# Substitutions in a nanobody against a DUF5615 protein

The target is a DUF5615 domain-containing protein from Candidatus Levybacteria.

Target sequence: MPRKFHKHKLLLDEGLYPKNVLRRTNNRHNVKHIKHDLNKGGIKDEEVYEIARKQKRIIITYNNDDFRKLAKKSEDTGVIGIAQGITPEELDKRLNSLLSKSSGKSFYGKYTPLSHNG

Starting nanobody, numbered sequentially rather than by an antibody scheme: QVQLVESGGGMVQPGGSLRLSCAASGFSDSISQMSWVRRAPGKGPEWVSTIFLLSGSTNYADSVKGRFTISRDNAKNTLYLQMNSLKPEDTALYYCAATDVIELKIHWGQGTQVTVSS

Predicted starting complex, target first:
């Protein structure tokens, strides 16, 4: 029985590619980039986290230690950590696969590594 | 044209320190982050550290955390890696890298050799 599709809300941290590079993910989910879509490049990780919390978006970031610590502070957001060096095509495929397997609040209140078991 | 030129490598005893520099030129708004990557003899590339250019946030591999510090002088377009408490396993060719989110590629320097031995 196929799972019901869930449209996630995502926030790409400043080091990530613009959302249109992540074509599969951007077509299926509500994606914003902190710099390119929200014009808030250069702000501190705690401020990125607060924006994500207020908008109930899952943060996508390059495995930043600060976000790993922040991920447990609120159930209104969550963090998916990305390994350095992943290509944009592979990132898009893996991220889309992970999101397709999970329902709305599955990522909230915690840190989920992308490159570990999908 | 993005150009990256590393310097500051050399020979040092275990427990010693070195500071690597990477002079950067030809940057545009397309560069989101700069990194240090090292290649030890007979091994593949190993990511060491990243700095995100707008926020100044930093990230480190577990193997160097607490010993190495990445920093950037924005006025001089120069990336640094302060390496303290050096160990023989830190021996490698150290590369400066810049991630280009428009051209979707990584620009590399030529590398600078660090050798830690008695």
């Amino acid at each position: 029985m196929p799972r019901k599709f869930h449209k996630h809300k995502l926030l790409l941290d400043e080091g990530l590619y613009p959302k249109n590079v992540l074509r599969r993910t951007n077509n299926r989910h509500n994606v914003k980039h902190i710099k390119h879509d929200l014009n808030k490049g250069g702000i501190k990780d705690e401020e990125v986290y607060e924006i994500a919390r207020k908008q109930k978006r899952i943060i996508i970031t390059y495995n930043n230690d600060d976000f790993r610590k922040l991920a447990k502070k609120s159930e209104d957001t969550g963090v998916i950590g990305i390994a350095q060096g992943i290509t944009p095509e592979e990132l898009d495929k893996r991220l889309n696969s992970l999101l397709s397997k999970s329902s709305g609040k599955s990522f909230y209140g915690k840190y989920t590594p992308l490159s570990h078991n999908g | 044209q993005v150009q990256l030129v590393e310097s500051g490598g050399g020979m040092v005893q275990p427990g010693g320190s070195l500071r690597l520099s990477c002079a950067a030129s030809g940057f545009s708004d397309s560069i989101s982050q700069m990194s240090w990557v090292r290649r030890a003899p007979g091994k593949g590339p190993e990511w060491v550290s990243t700095i995100f250019l707008l926020s100044g946030s930093t990230n480190y591999a577990d193997s160097v955390k607490g010993r190495f510090t990445i920093s950037r002088d924005n006025a001089k377009n120069t990336l640094y890696l302060q390496m303290n408490s050096l160990k023989p396993e830190d021996t490698a060719l150290y590369y400066c890298a810049a991630t280009d989110v428009i051209e979707l590629k990584i620009h590399w320097g030529q590398g600078t050799q660090v050798t830690v031995s008695s």

Every structure and binding outcome here comes from computation, not from experiment.

1. The binder's F52, in CDR2, rests against target G15 and Y62. What does the substitution F52L do? The variant ranks higher and becomes the parent sequence, on which the next step is made. L52 lies against target E14, and binder L54 now touches E14 too. The smaller side chain may let this loop settle closer to the target.

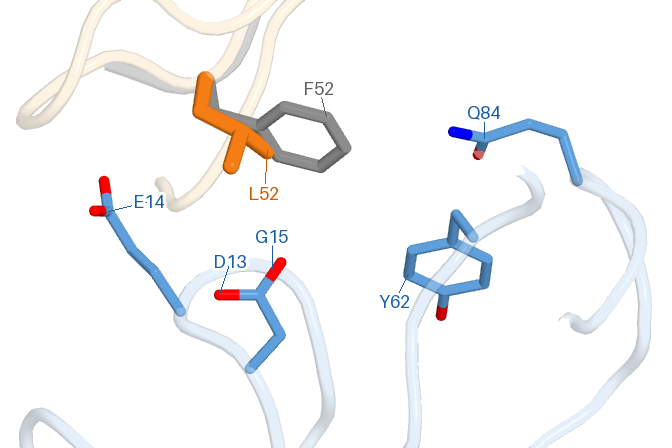
F52L near target E14, G15 and Y62, with the old side chain in gray, the new one in orange and target residues in blue. In every panel, a dashed line is a polar contact in that particular model; only those that persist from model to model count as bonds in the text.

2. With binder L52 touching the acidic target residue E14, how does a positive charge, L52K, fare? The modelled interaction gets weaker, and the parent sequence stands. K52 keeps the E14 contact and forms salt bridges with target D13 and D45. Binder Q33 gains packing against target Y62, while binder N59 gains it against target N64 but loses its hydrogen bond to the Y62 backbone. In this setting, the rearrangement may cost more than the charge pairing returns.

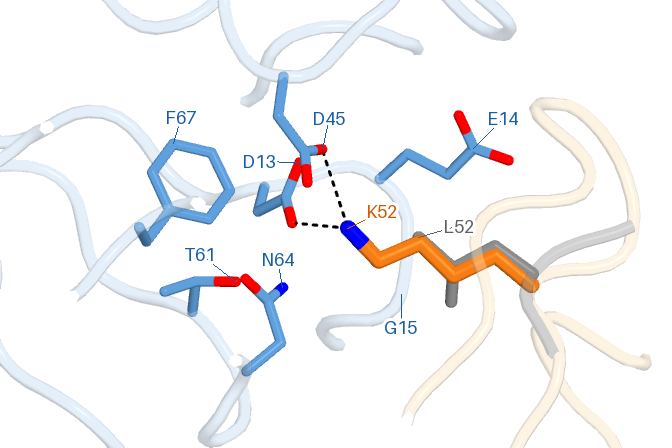
L52K with target D13, E14 and D45.

3. Binder T58, also in CDR2, makes no consistent contact with the target. Does removing its methyl group, T58S, matter? The ranking is essentially unchanged, so the parent sequence keeps T58. S58 only grazes target N63, which suggests that neither side chain contributes much to the interface.

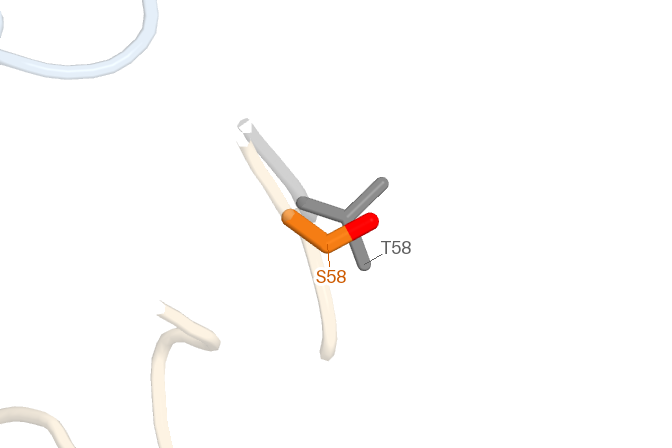
T58S, with no target residue close enough to be drawn.

4. At the start of CDR2, binder T50 touches target Q84 and hydrogen-bonds to it. What follows from the much larger side chain of T50Y? The modelled interface improves, and Y50 joins L52 in the parent sequence. The tyrosine lies against target Y62 and Q84 and hydrogen-bonds to the N63 backbone. Binder W47 gains contact with target G85, and binder N59 trades its bond to the target Y62 backbone for packing against N64. The ring probably fills space that threonine cannot, while carrying a hydroxyl out to the target's main chain.

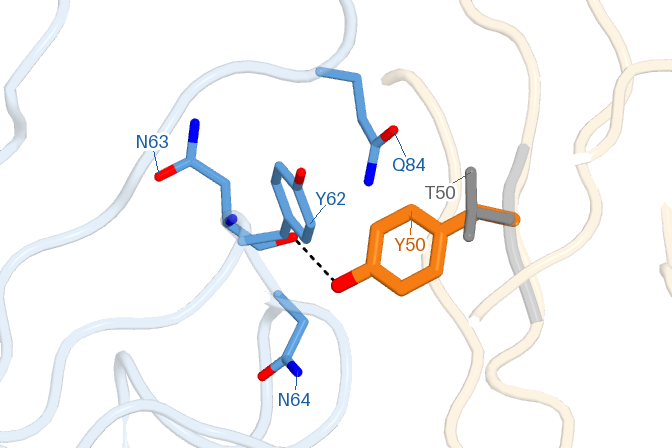
T50Y with target Y62, N63, N64 and Q84.

5. Binder S55, in the CDR2 loop, sits against target G42 and hydrogen-bonds through its backbone to target E14. What happens when S55G removes the side chain? The result is a poorer predicted binder, and S55 stays. The nanobody shifts, leaving G55 just brushing target K35. Binder T99, V101 and I106 pick up target P88, V21 and T87, respectively, but binder Q33 loses its hydrogen bond to target Q84, and binder L54 loses its bond to target E14 and its packing against G41. Glycine's flexibility may loosen a loop that positions these contacts.

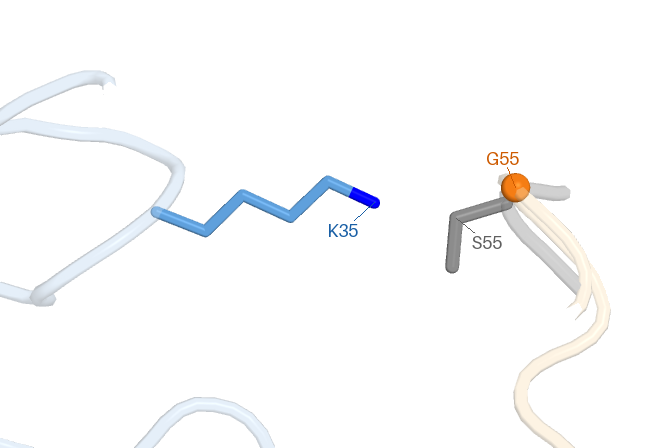
S55G near target K35, with the old binder laid onto the new pose.

6. In CDR1, binder Q33 leans on target Y62 and hydrogen-bonds to target Q84. How does the shorter polar side chain of Q33T compare? It ranks far lower and is dropped. T33 finds no consistent partner, and the nanobody moves on the target. Glutamine's length seems necessary to reach this patch.

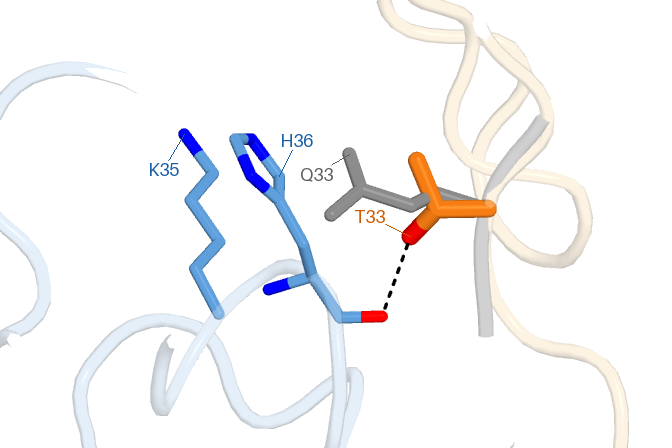
Q33T with target K35 and H36, the old binder overlaid on the new pose.

7. In CDR3, binder V101 nestles against target Y17 and P18. What is the effect of making it polar with V101N? The modelled interface deteriorates, so valine remains. N101 hydrogen-bonds to the backbone of target G15 and L16 and still touches Y17, but no longer P18. An amide must shed water to make such bonds, and they probably do not repay the lost nonpolar packing.

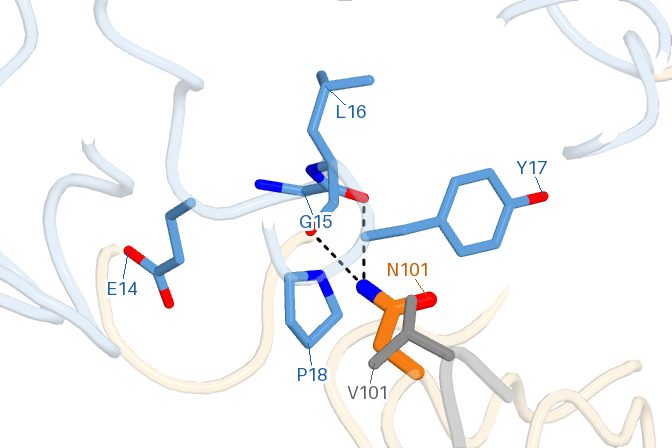
V101N with target G15, L16, Y17 and P18.

8. Binder Y50 contacts target Y62 and Q84 and bonds to the N63 backbone. Where does the aliphatic substitution Y50L rank? Far lower than the parent sequence, which keeps Y50. The nanobody docks differently, with L50 against target T87. Leucine has neither the flat ring nor the hydroxyl, and either loss could unsettle the earlier arrangement.

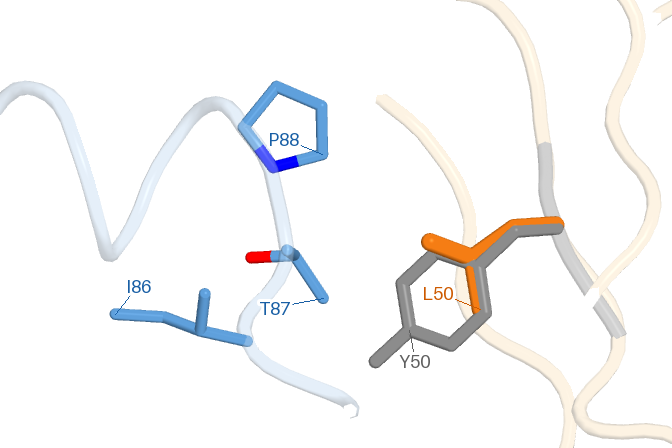
Y50L with target I86, T87 and P88, the old binder superimposed on the new pose.

9. Binder N59, in CDR2, now hydrogen-bonds to the backbone of target N63 and D65 and rests on N64. What does an aromatic ring, N59F, do here? It makes a poorer predicted binder and is not kept. F59 lies against target N63, but its side chain cannot form hydrogen bonds, which probably accounts for the difference.

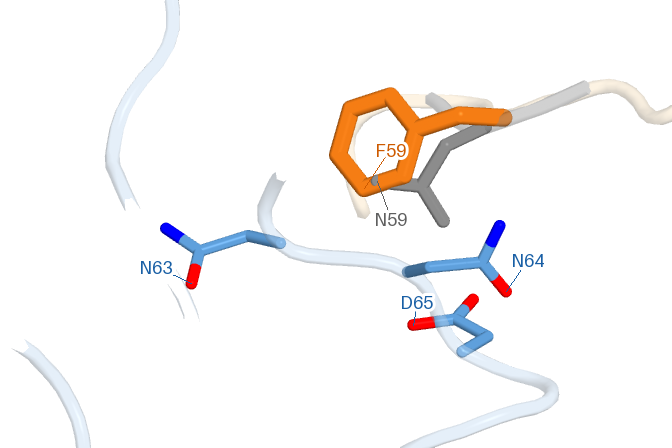
N59F beside target N63, N64 and D65.

10. Back at binder V101, against target Y17 and P18, what comes of adding one carbon with V101I? The modelled interaction gets weaker, and the parent sequence is unchanged. I101 still touches Y17 and P18 and also reaches target H36, so the contacts alone do not explain the decline.

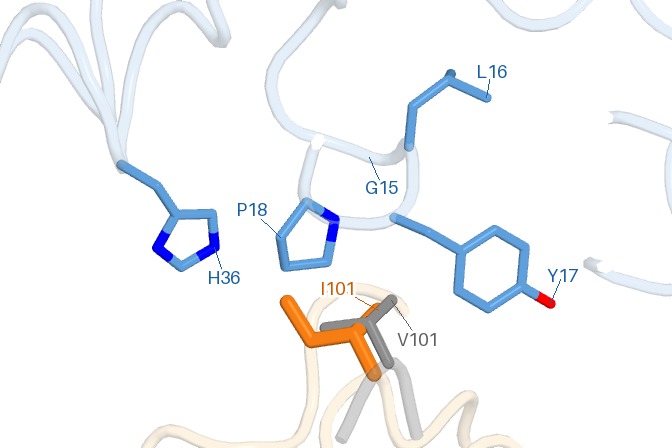
V101I with target Y17, P18 and H36.

11. How does the position of binder L52, next to target E14, respond to the polar ring of L52H? The variant is a much poorer predicted binder and is set aside. It has no reliable placement on the target, so no new contacts can be read. Since phenylalanine also ranks below leucine, a rigid ring may fit awkwardly here.

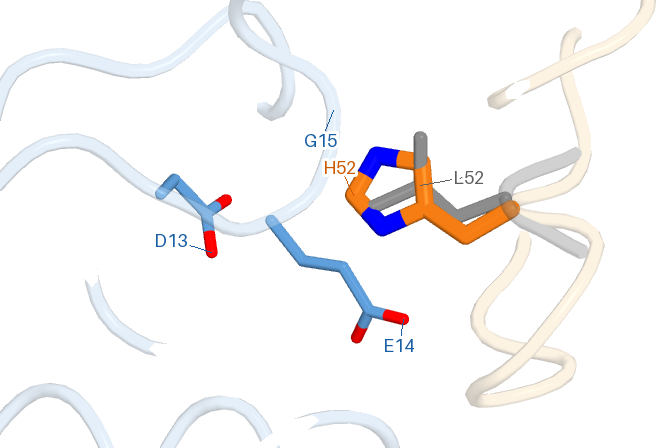
L52H near target D13, E14 and G15.

12. Binder S55 touches target G42 and makes a backbone bond to target E14. What if S55D puts a negative charge there? The design ranks far lower, and serine is retained. The docking is too uncertain to interpret, though repulsion from the nearby acidic target residues E14 and D45 could contribute, as could the added bulk.

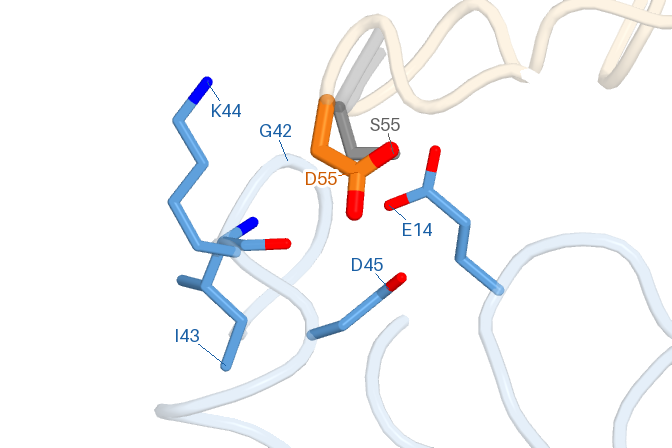
S55D laid onto the earlier design's pose, with target E14, G42 and D45.

13. At the same spot beside target E14 and G42, what about S55Y, which keeps a hydroxyl but mounts it on a ring? This is a far poorer predicted binder, and it is discarded. No dependable binding arrangement emerges. Tyrosine may simply be too large for a place where the binder's loop closely approaches the target's.

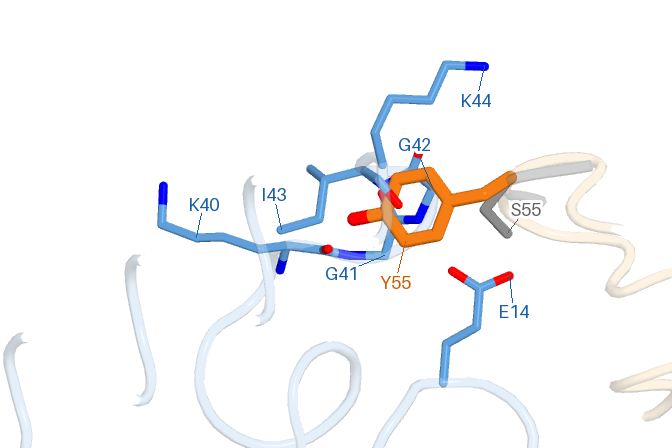
S55Y placed on the earlier design's pose, with target E14, G41, G42 and I43.

14. With acidic target residues near serine's contacts at E14 and G42, how does the positive charge of S55K fare? The modelled interface deteriorates sharply, so S55 stays. K55 forms salt bridges with target D13 and D45 and touches E14. However, binder S57 loses its hydrogen bond to target D45, and binder N59 loses its packing against target N64 and its bond to the D65 backbone. Reaching the acids from this position appears to disturb the rest of CDR2.

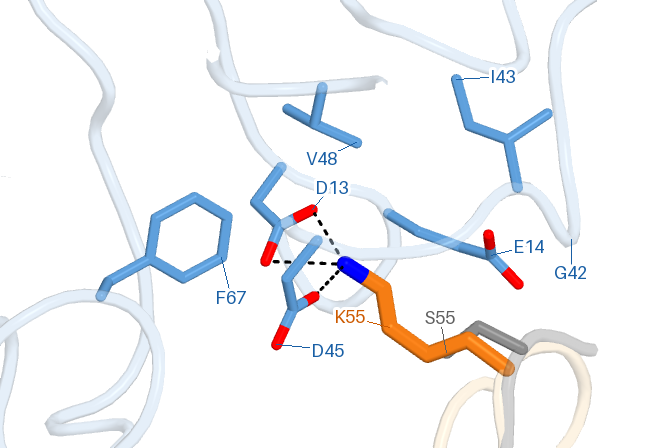
S55K with target D13, E14, G42 and D45.

15. Binder N59 bonds to the backbone of target N63 and D65 and touches N64. What results from N59Y, whose ring carries a hydroxyl? The variant ranks lower and is not carried forward. Y59 rests on target N64 without making the backbone bonds. As with phenylalanine, ring packing seems an inadequate replacement for a compact amide that can both donate and accept hydrogen bonds.

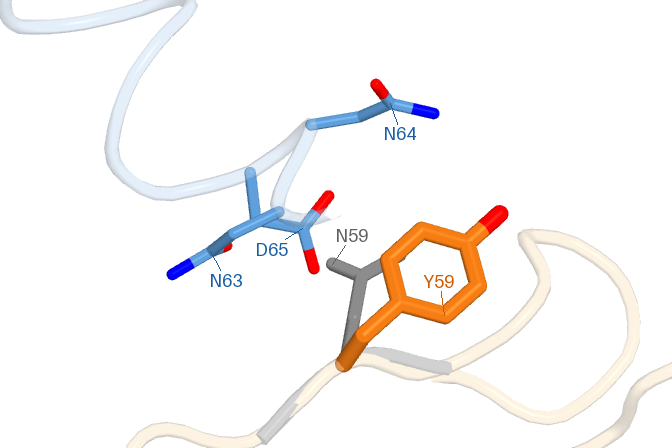
N59Y beside target N63, N64 and D65.

16. What does a modest, neutral enlargement, S55N, do where binder S55 meets target E14 and G42? The modelled interaction gets much weaker, and the parent sequence holds. The variant cannot be placed with confidence, leaving no contacts to explain the result. Every larger residue tried here does badly whatever its charge, which points to limited room or a strict loop shape.

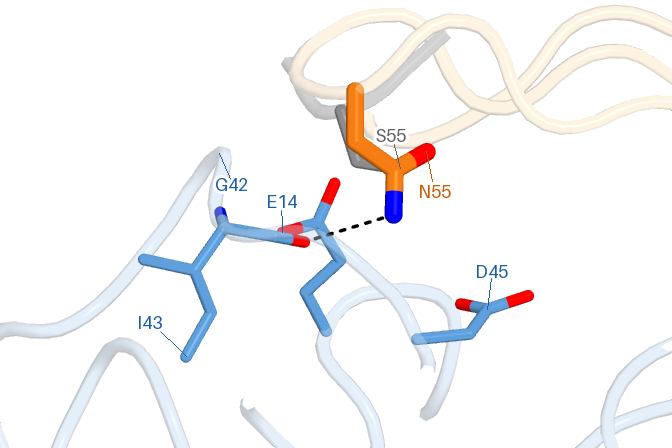
S55N overlaid on the earlier design's pose, with target E14, G42, I43 and D45.

17. Binder L54, in CDR2, lies against target E14, K35 and G41, with a backbone hydrogen bond to E14. How does L54H compare? It ranks far lower, so leucine stays. The prediction gives no trustworthy orientation for this variant. One possibility is that a flat, polar ring cannot match leucine's fit against the target's glycine and the nonpolar stems of its charged side chains.

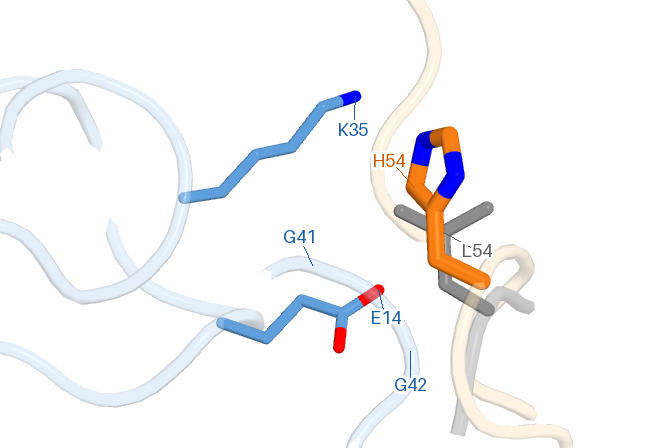
L54H with target E14, K35, G41 and G42.

18. What happens when V101A trims the binder side chain that sits against target Y17 and P18? The modelled interface deteriorates greatly, and V101 is kept. A101 makes only glancing contact with those target rings, probably leaving too little nonpolar surface buried. With asparagine and isoleucine also ranking lower, the site seems to favor both valine's size and its hydrophobicity.

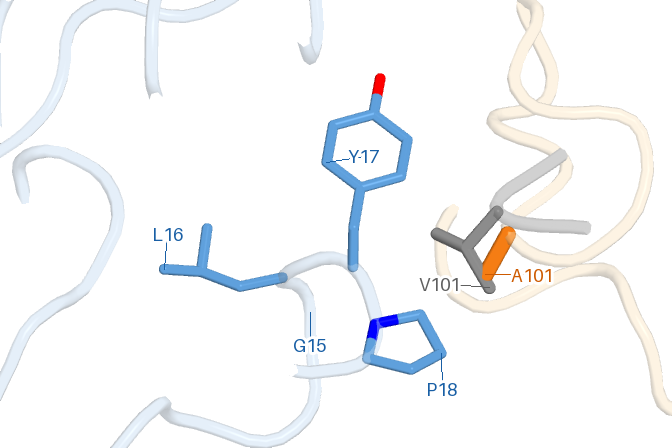
V101A near target Y17 and P18.

19. Binder L52 still rests against target E14. What does L52K, the substitution from step 2, do in the present parent sequence? The modelled interaction gets much stronger, and K52 is carried forward. As before, it forms salt bridges with target D13 and D45 and touches E14. The parent sequences of the two steps differ only by T50Y, so lysine's benefit depends on that substitution. Y50 may brace CDR2 against the target. Also, binder N59 has already given up its bond to the target Y62 backbone, so lysine may no longer incur that cost.

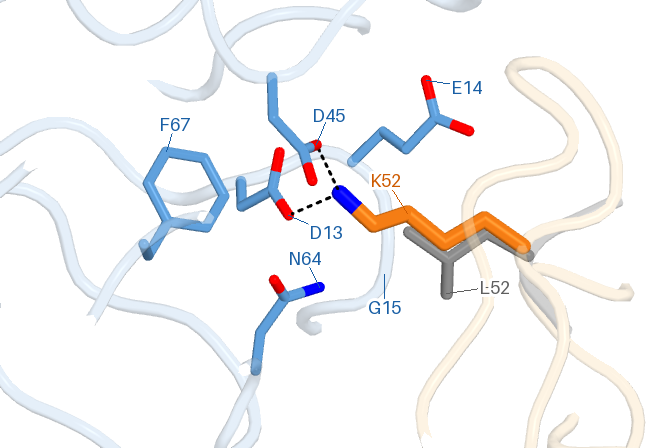
L52K with target D13, E14, D45 and F67.

The design from step 19 is the best overall. It differs from the start by T50Y and F52K, ranks far higher, and has a confidently predicted interface.

Final nanobody: QVQLVESGGGMVQPGGSLRLSCAASGFSDSISQMSWVRRAPGKGPEWVSYIKLLSGSTNYADSVKGRFTISRDNAKNTLYLQMNSLKPEDTALYYCAATDVIELKIHWGQGTQVTVSS

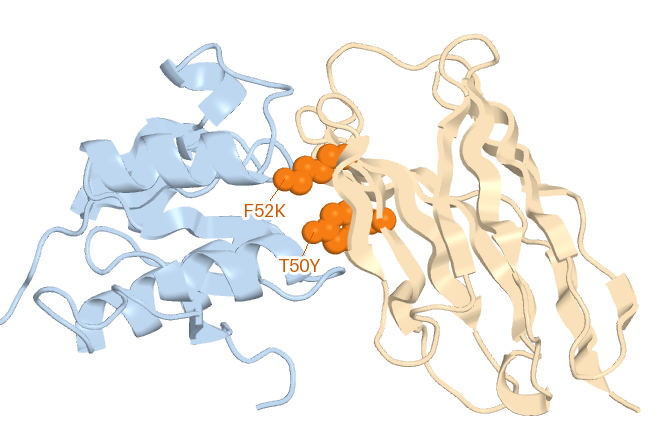
The whole final complex, with the target in pale blue, the binder in pale orange and the side chains that differ from the start as orange spheres.

Against this target, the predictions favor an interface carried mainly by CDR2. They prefer tyrosine at binder position 50, lying against target Y62 and Q84 and hydrogen-bonding to the nearby backbone. With that tyrosine present, they favor lysine at 52, paired with target D13 and D45. Leucine at 54 and a small serine at 55 suit the target loop at G41 and G42, and asparagine at 59 suits the backbone of target N63 and D65.

Outside CDR2, they favor a long, polar glutamine at binder position 33 to reach target Y62 and Q84, and valine at 101 against target Y17 and P18. Binder S32, W47, S57, K65 and L104 also make contact in the final model, but no step tests them.

The predictions disfavor rings at binder positions 52 and 59, histidine at 54, leucine at 50, threonine at 33, glycine or any of the larger residues tried at 55, and the smaller, larger or polar replacements tried at 101. They do not reward salt bridges alone: lysine reaches the same target acids from 52 or 55, yet it helps only at 52, and only alongside Y50.